# Substitutions in a minibinder against a Bacteroidales HTH protein

The target is an HTH cro/C1-type domain-containing protein from Bacteroidales.

Target sequence: MSQESKVGERLKIFFKEKGLTQVQIAERVGTTQQVVQKLLNGRPFGKRTAATWSKEFGLNPAWLITNQGEMMLEDMNAKINTTKNVVEIGANVFAEQILKMISEGVIYPASVVKDKDAIIESKDEEIQRLNRENGALRQQIEQLQNELKGKSAAQTGAGVA

Starting minibinder sequence: SKQFKKLEKAANGFIKAAKFELDEIEKKLKEAKAMSPATAEIVDEMLEELKELRKEAKAFSNIVKKVAKLVKPQ

Predicted complex (target, then binder):
Amino acid sequence: MSQESKVGERLKIFFKEKGLTQVQIAERVGTTQQVVQKLLNGRPFGKRTAATWSKEFGLNPAWLITNQGEMMLEDMNAKINTTKNVVEIGANVFAEQILKMISEGVIYPASVVKDKDAIIESKDEEIQRLNRENGALRQQIEQLQNELKGKSAAQTGAGVA
Amino acid sequence: SKQFKKLEKAANGFIKAAKFELDEIEKKLKEAKAMSPATAEIVDEMLEELKELRKEAKAFSNIVKKVAKLVKPQ
Repeated sequence: MSQESKVGERLKIFFKEKGLTQVQIAERVGTTQQVVQKLLNGRPFGKRTAATWSKEFGLNPAWLITNQGEMMLEDMNAKINTTKNVVEIGANVFAEQILKMISEGVIYPASVVKDKDAIIESKDEEIQRLNRENGALRQQIEQLQNELKGKSAAQTGAGVA
Repeated sequence: SKQFKKLEKAANGFIKAAKFELDEIEKKLKEAKAMSPATAEIVDEMLEELKELRKEAKAFSNIVKKVAKLVKPQ
């Protein structure tokens, strides 16, 4: 089976799942039902047609032409969004755990306070999201600097290795 | 401290996973662009989003390193 026929067969499944008839597909992309039928039956996609079908249906134009790569640009967008979520969640969890460790006395804010300006000076933008969550903690940092040992709350298990 | 070392390792793991996914996605987008230059604008928009995500992952990595310097005196 040709690569073009494999593309056509996969597209039939895709459009069946969307509940679109060939007439409806043709209306969406600005062509005739006969052209849609030929493409679904293995006629090669030209570059302009592939770009139009990509825009209307989220299909990968290189896949439409060659049967290579991912069929959906949405799969690439899903990976981009997943990676964005991993980065954002990781940064937020890191910030929350740093704040928790400071509040529990696992790490002492004295080293952060002593060198705060020198350390954050070039990276303030990266830390500003953490600073919104750190607002209450900065008040506690001053309190913790005056205390030698953690109180009962500081022993809540944050230091389990 | 052991607790911070675990947190640092977890953060670096997230960063490594993010970089791996960015590399895979970028490779496939560049292949799609090479095969169908007529869709370069759609693919370039995604590549720009990847570029911004790489900056975010690098910024996170740099924050982890700076915090590690702050807490290592123990």

All structures and binding effects here are computed predictions that await experimental testing.

Trial 1. With Ala18Pro/Lys28Gly/Phe60Arg in the binder, predicted binding stays about where it was. Phe60, in the binder's second helix, lies against target Gly90, Ala91 and Phe94; arginine instead meets Val87 and Ala91. In the first helix, Pro18 rests on target Val87, while Gly28, like the lysine, only grazes target Met76. Binder Gln3, Phe4 and Phe14 lose some packing, with no evident net cost. The starting design remains the running best.

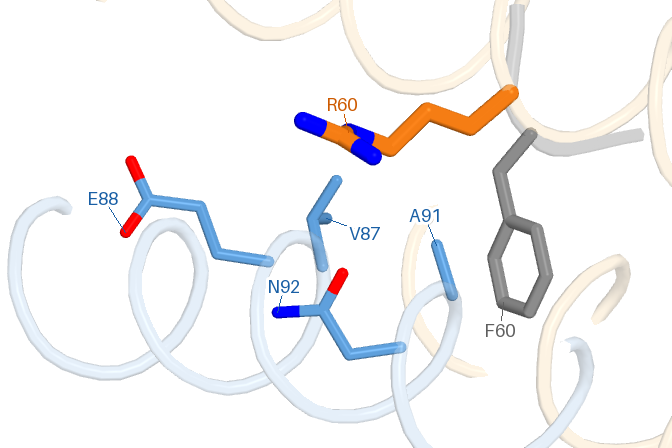
Phe60Arg near target Val87, Glu88, Ala91 and Asn92, with the old binder laid onto the new pose, the old side chain gray, the new one orange and target residues blue. Dashes in these pictures mark polar contacts in a single prediction; the discussion ignores those that don't recur across predictions.

Trial 2. Predicted binding after Phe60Leu remains comparable. Leucine keeps the contact with target Ala91 but gives up Gly90 and Phe94. The aromatic ring therefore seems dispensable in this background, although removing it brings no advantage, and Phe60 stays.

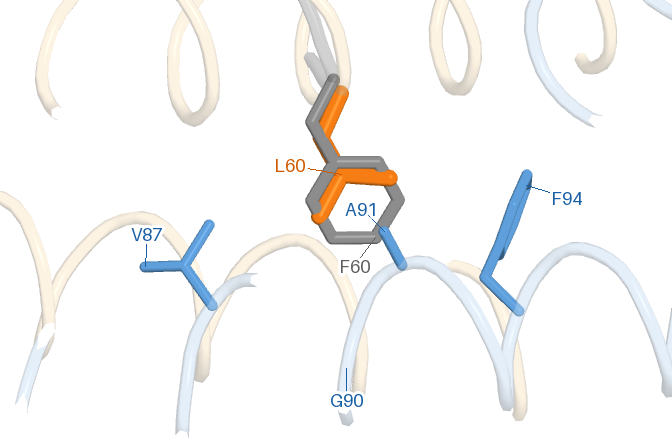
Phe60Leu beside target Val87, Gly90, Ala91 and Phe94.

Trial 3. One would expect the Ser36Met variant to bind more weakly than the running best. Ser36, in the loop between the binder's helices, touches target Pro61. Methionine keeps that contact and adds target Ala50 and Ala51, so lost packing does not explain the result. A small polar residue may suit the turn better, and serine is retained.

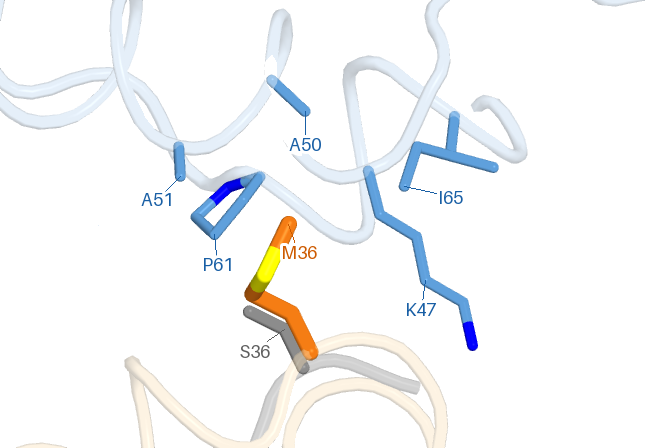
Ser36Met near target Lys47, Ala50, Ala51, Pro61 and Ile65, with the old binder laid onto the new pose.

Trial 4. When it comes to Ile63Pro, predicted binding gets far worse. Ile63 only brushes target Phe94, yet the variant cannot be placed reliably on the target. Proline lacks the amide hydrogen needed for helical hydrogen bonding, so the likely cause is disruption of the binder's second helix. The substitution is discarded.

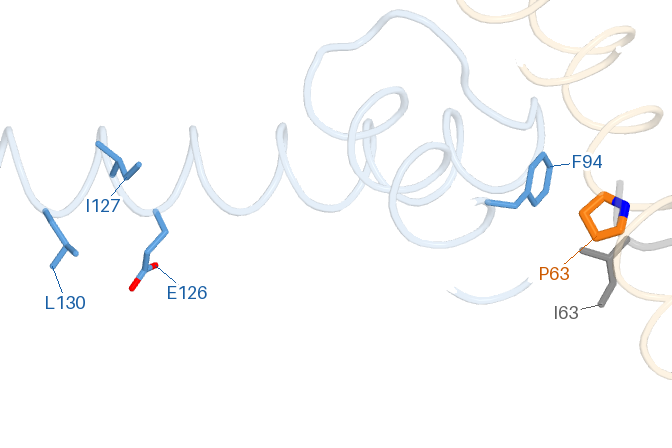
Ile63Pro with target Phe94, Glu126, Ile127 and Leu130.

Trial 5. Modelled binding after Val67Thr is essentially unchanged. Both side chains, late in the second helix, sit against target Phe94 and Ile98. Threonine has nearly the shape of valine, with a hydroxyl replacing a methyl group, which probably preserves the fit. The running best is unaltered.

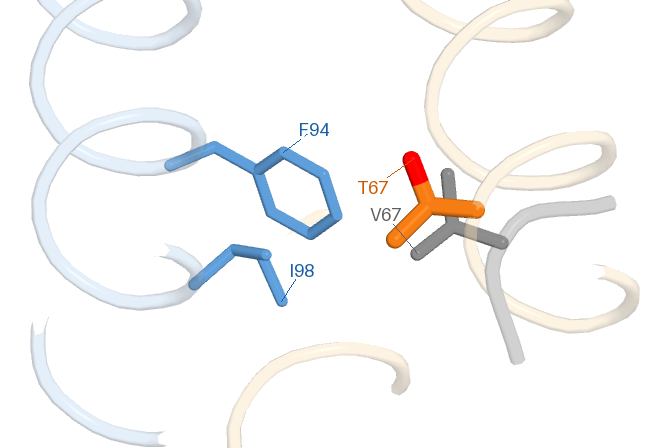
Val67Thr beside target Phe94 and Ile98.

Trial 6. One would expect the Ala59Glu variant to bind about as tightly as the running best. Neither residue makes a lasting contact with the target from this site in the second helix, so the added charge is presumably accommodated by solvent. The substitution is not kept.

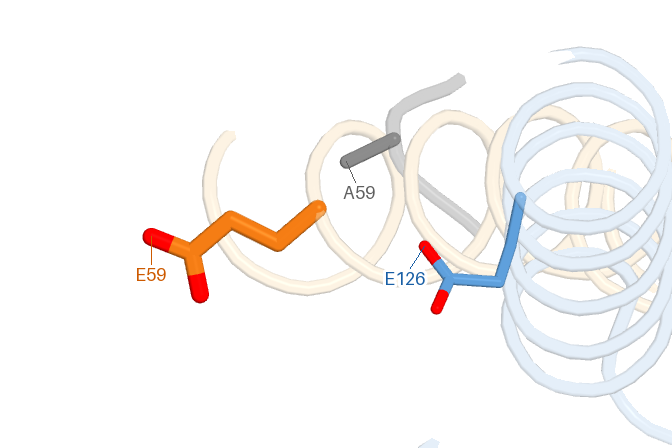
Ala59Glu with target Glu126.

Trial 7. With Ser1Tyr/Phe14Gln/Met35Asn, predicted binding gets much worse. The terminal Ser1 scarcely reaches target Val106 and Ile107, whereas in the first helix Phe14 covers target Val86 and Gly90, and Met35 meets target Ala62. The variant has no dependable binding pose and is dropped. Turning two nonpolar contact residues into polar amides is a plausible cause, but no single substitution can be blamed.

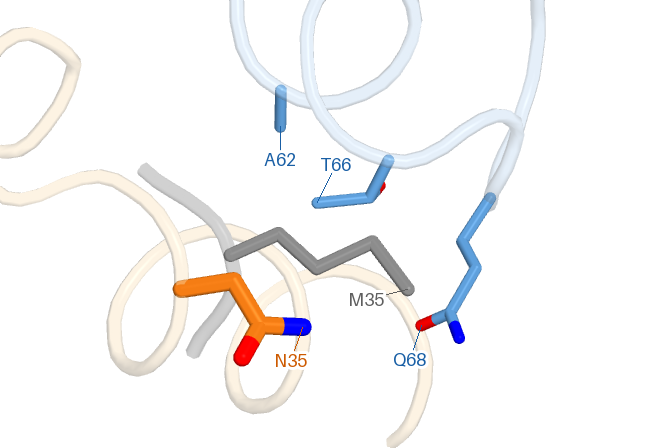
Met35Asn with target Ala62, Thr66 and Gln68.

Trial 8. Computed binding after Ile63Leu remains comparable. Leucine settles against target Phe94, which isoleucine only skims, but the closer contact brings no clear benefit and Ile63 stays. Tolerance of a helix-friendly residue here supports the inference that proline harms the backbone.

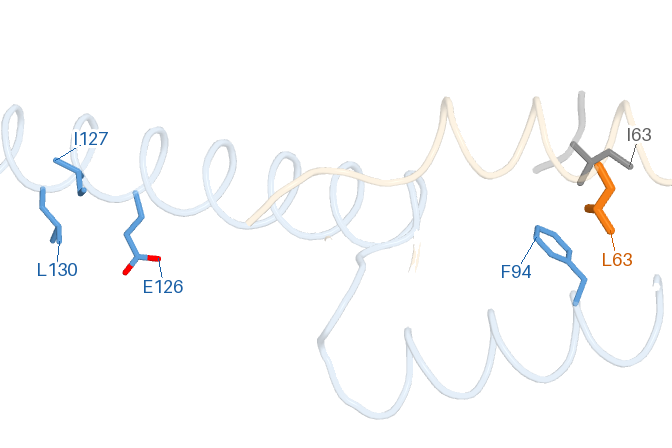
Ile63Leu with target Phe94, Glu126, Ile127 and Leu130.

Trial 9. The Glu56Ser variant is expected to bind about as tightly as the running best. Glu56, in the second helix, lies near the similarly charged target Glu88. Serine removes this pairing and makes no persistent contact of its own. Any repulsion thus appears to cost little, and the glutamate remains.

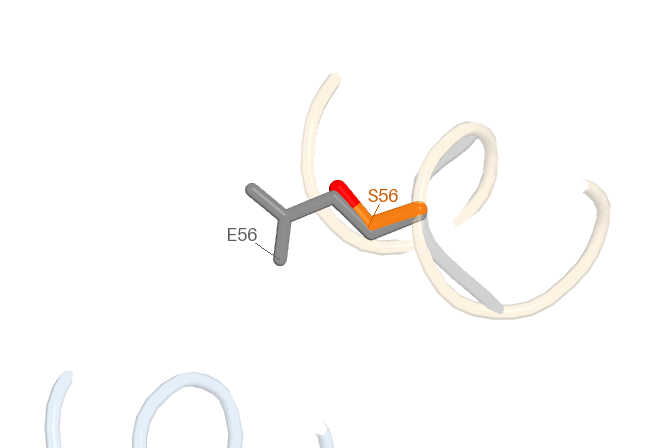
Glu56Ser with the old binder laid onto the new pose and no target residue near enough to be drawn.

Trial 10. When it comes to Leu53Thr, predicted binding gets better. Leu53, in the second helix, contacts target Lys84; threonine contacts both Thr83 and Lys84. Binder Glu56 now leans on that lysine and forms a salt bridge with it, although binder Met46 loses target Ile80. The smaller, more polar side chain may suit this polar patch and leave room for the charges to pair. This variant becomes the running best.

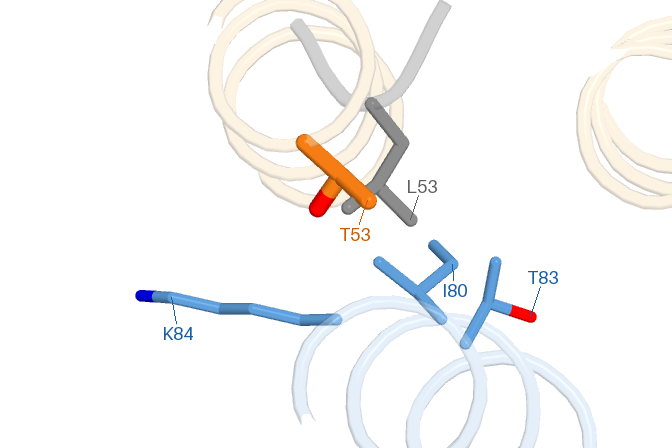
Leu53Thr beside target Ile80, Thr83 and Lys84.

Trial 11. Predicted binding after Ile42Leu remains comparable. Either isomer, early in the second helix, makes only glancing contact with target Leu73, so the position of the side-chain branch probably matters little. Ile42 is retained.

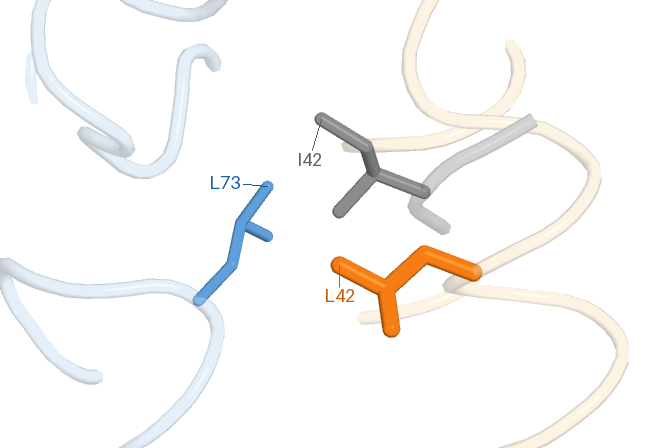
Ile42Leu beside target Leu73.

Trial 12. One would expect the Phe14Lys/Ala18Leu/Ala57Gly variant to bind more weakly than the running best. Phe14 spans target Val86, Val87 and Gly90, whereas lysine hardly reaches Val86. Gly57 largely gives up alanine's contact with target Val87, and binder Ile63 loses target Phe94. Leu18 gains target Thr83, Val86 and Val87, and binder Phe60 also reaches Val87, but these gains apparently do not compensate. Loss of the ring or a helix loosened by glycine could be responsible. None is kept.

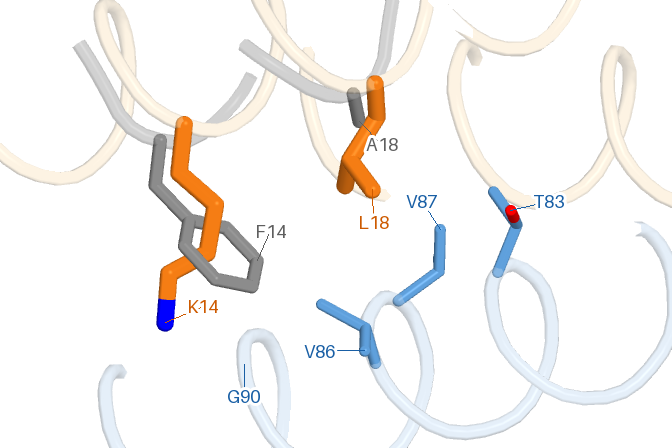
Ala18Leu and Phe14Lys with target Thr83, Val86, Val87 and Gly90.

Trial 13. With Ile25His/Leu29Tyr/Val71His, modelled binding gets worse. In the first helix, Ile25 touches target Lys79 and Ile80, but histidine keeps only Lys79. Tyr29 preserves leucine's packing on target Met76, hydrogen bonds to its backbone and reaches Ile80. In the binder's strand, His71 meets target Ile107 as valine does. Binder Leu70 gains target Ala110, while binder Lys28 loses Met76. Placing polar groups against nonpolar surfaces may outweigh the new contacts, though the effects cannot be separated. The set is rejected.

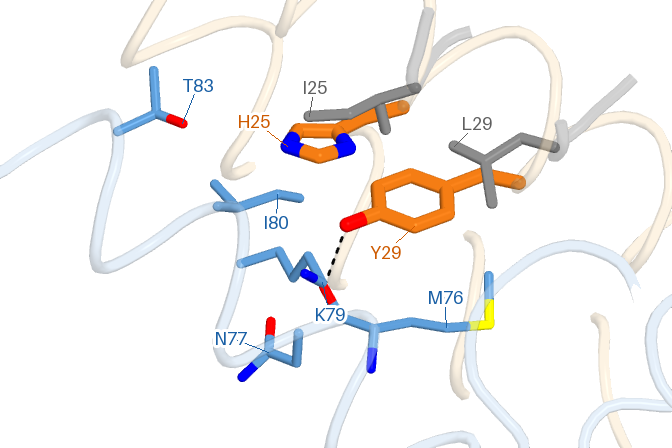
Ile25His and Leu29Tyr with target Met76, Asn77, Lys79, Ile80 and Thr83.

Trial 14. Predicted binding after Phe60Ile deteriorates. Isoleucine keeps target Ala91 and Phe94 and trades Gly90 for Val87. Binder Ile63 and Val64 lose target Phe94, although binder Phe14 gains it, and binder Phe4 loses target Ile98. Leucine, and arginine in combination, are tolerated in the starting background, so isoleucine's branching next to the backbone is a likelier cause than loss of the ring. Phe60 stays.

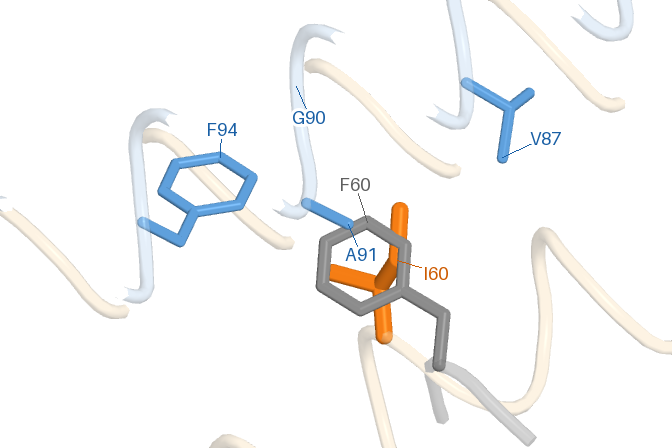
Phe60Ile beside target Val87, Gly90, Ala91 and Phe94.

Trial 15. One would expect the Gln3Val/Met35Glu/Glu49Trp variant to bind more weakly than the running best. Binder position 3 shifts from target Val106 to Met101. Glu35 still meets target Ala62, but brings a charge to a nonpolar contact. Trp49, in the second helix, keeps target Ile80 while forfeiting glutamate's salt bridge with target Lys84. Either change in charge could contribute, and none of the substitutions is carried forward.

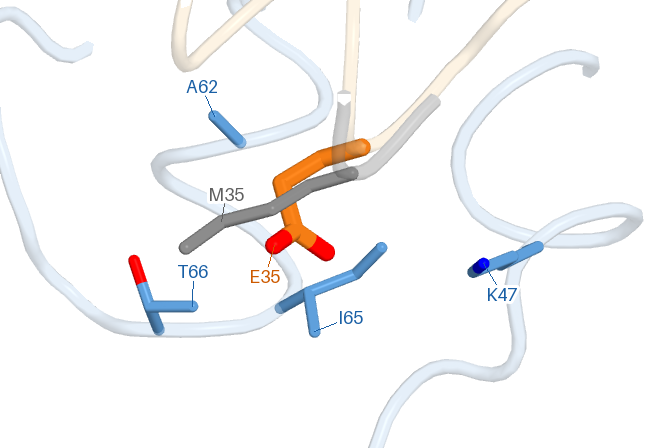
Met35Glu with target Lys47, Ala62, Ile65 and Thr66.

Trial 16. When it comes to Ile15Leu/Lys28Asn/Val67Thr, predicted binding gets far better. Asn28 keeps lysine's contact with target Met76 and adds hydrogen bonds to target Asn60 and the backbone of Gln68. Binder Ile25 and Met46 also close onto Met76, and binder Glu21 forms a salt bridge with target Lys79. Position 15 has no stable target contact before or after, and Thr67 retains target Phe94 and Ile98. Since Val67Thr alone is neutral in trial 5, the short amide of Asn28 is the likeliest contributor, though it is not tested alone. All three enter the running best.

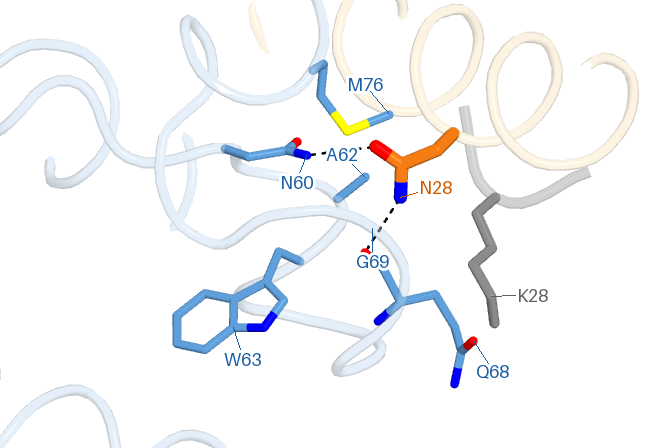
Lys28Asn with target Asn60, Ala62, Trp63, Gln68, Gly69 and Met76.

Trial 17. Computed binding after Glu31Leu improves. Glu31, late in the first helix, only grazes target Ala62, whereas leucine packs against it. A nonpolar side chain plausibly suits alanine's methyl group better than a carboxylate does, even though binder Met35 loses target Ala62 and Ile65. Leu31 joins the running best.

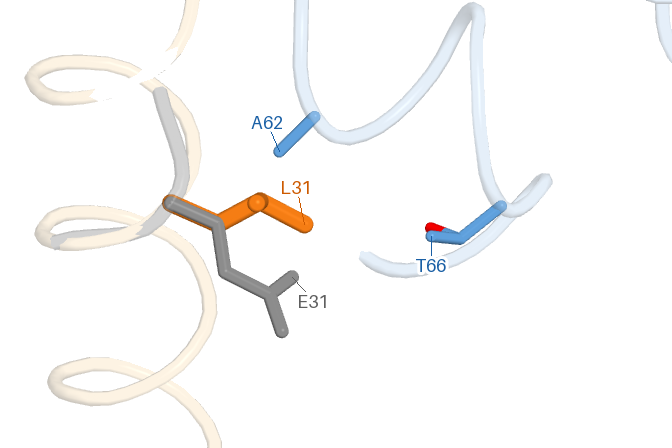
Glu31Leu beside target Ala62 and Thr66.

Trial 18. One would expect the Leu7His variant to bind about as tightly as the running best. Leu7, early in the first helix, contacts target Phe94, Gln97, Ile98 and Met101; histidine keeps only Phe94 and Gln97. Binder Met35 regains target Ile65, while binder Gln3 and Leu50 lose target Val106 and Ile80, respectively. The contacts do not explain why these losses cost so little. Leu7 is retained.

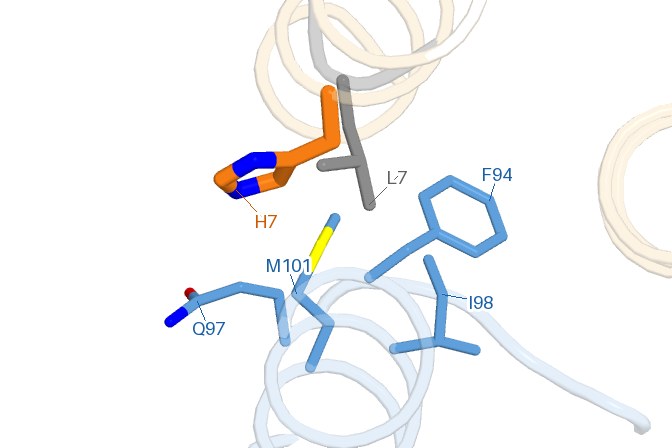
Leu7His beside target Phe94, Gln97, Ile98 and Met101.

The best design overall carries Ile15Leu/Lys28Asn/Glu31Leu/Leu53Thr/Val67Thr. It is predicted to bind far better than the starting design, and its interface is modelled with confidence.

Final sequence: SKQFKKLEKAANGFLKAAKFELDEIEKNLKLAKAMSPATAEIVDEMLEELKETRKEAKAFSNIVKKTAKLVKPQ

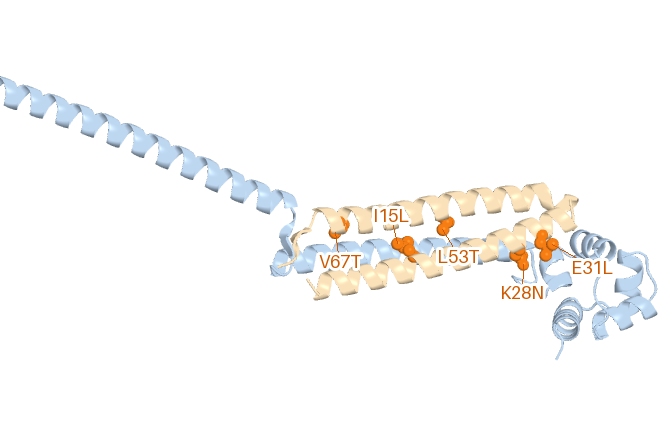
The whole final complex, with the target pale blue, the binder pale orange and side chains that differ from the start shown as orange spheres.

The predictions favor a binder that lays a mostly nonpolar face of two helices along the target from Leu73 to Met101. Binder Ile25, Leu29, Met46 and Leu50 cover the region of target Met76 and Ile80. Binder Phe14, Ala57 and Phe60 cover target Val86 to Ala91, and binder Phe4, Leu7, Ile63, Val64 and Thr67 surround target Phe94 and Ile98. Beyond them, binder Val71 rests on target Ile107, flanked by backbone hydrogen bonds to target Tyr108 and Ala110.

Within this frame, the predictions favor a small polar threonine at binder position 53, beside target Thr83 and Lys84, and a nonpolar leucine at 31, against target Ala62. They probably also favor a short hydrogen-bonding amide at 28, facing target Asn60 and Gln68. Binder glutamates at 21 and 56 complement target Lys79 and Lys84.

The substitutions to avoid in the binder are proline at 63, isoleucine at 60 and methionine at loop position 36. With less certainty, because the evidence comes from combined substitutions, the predictions also disfavor polar or charged replacements at 14, 25 and 35, and the loss of glutamate at 49.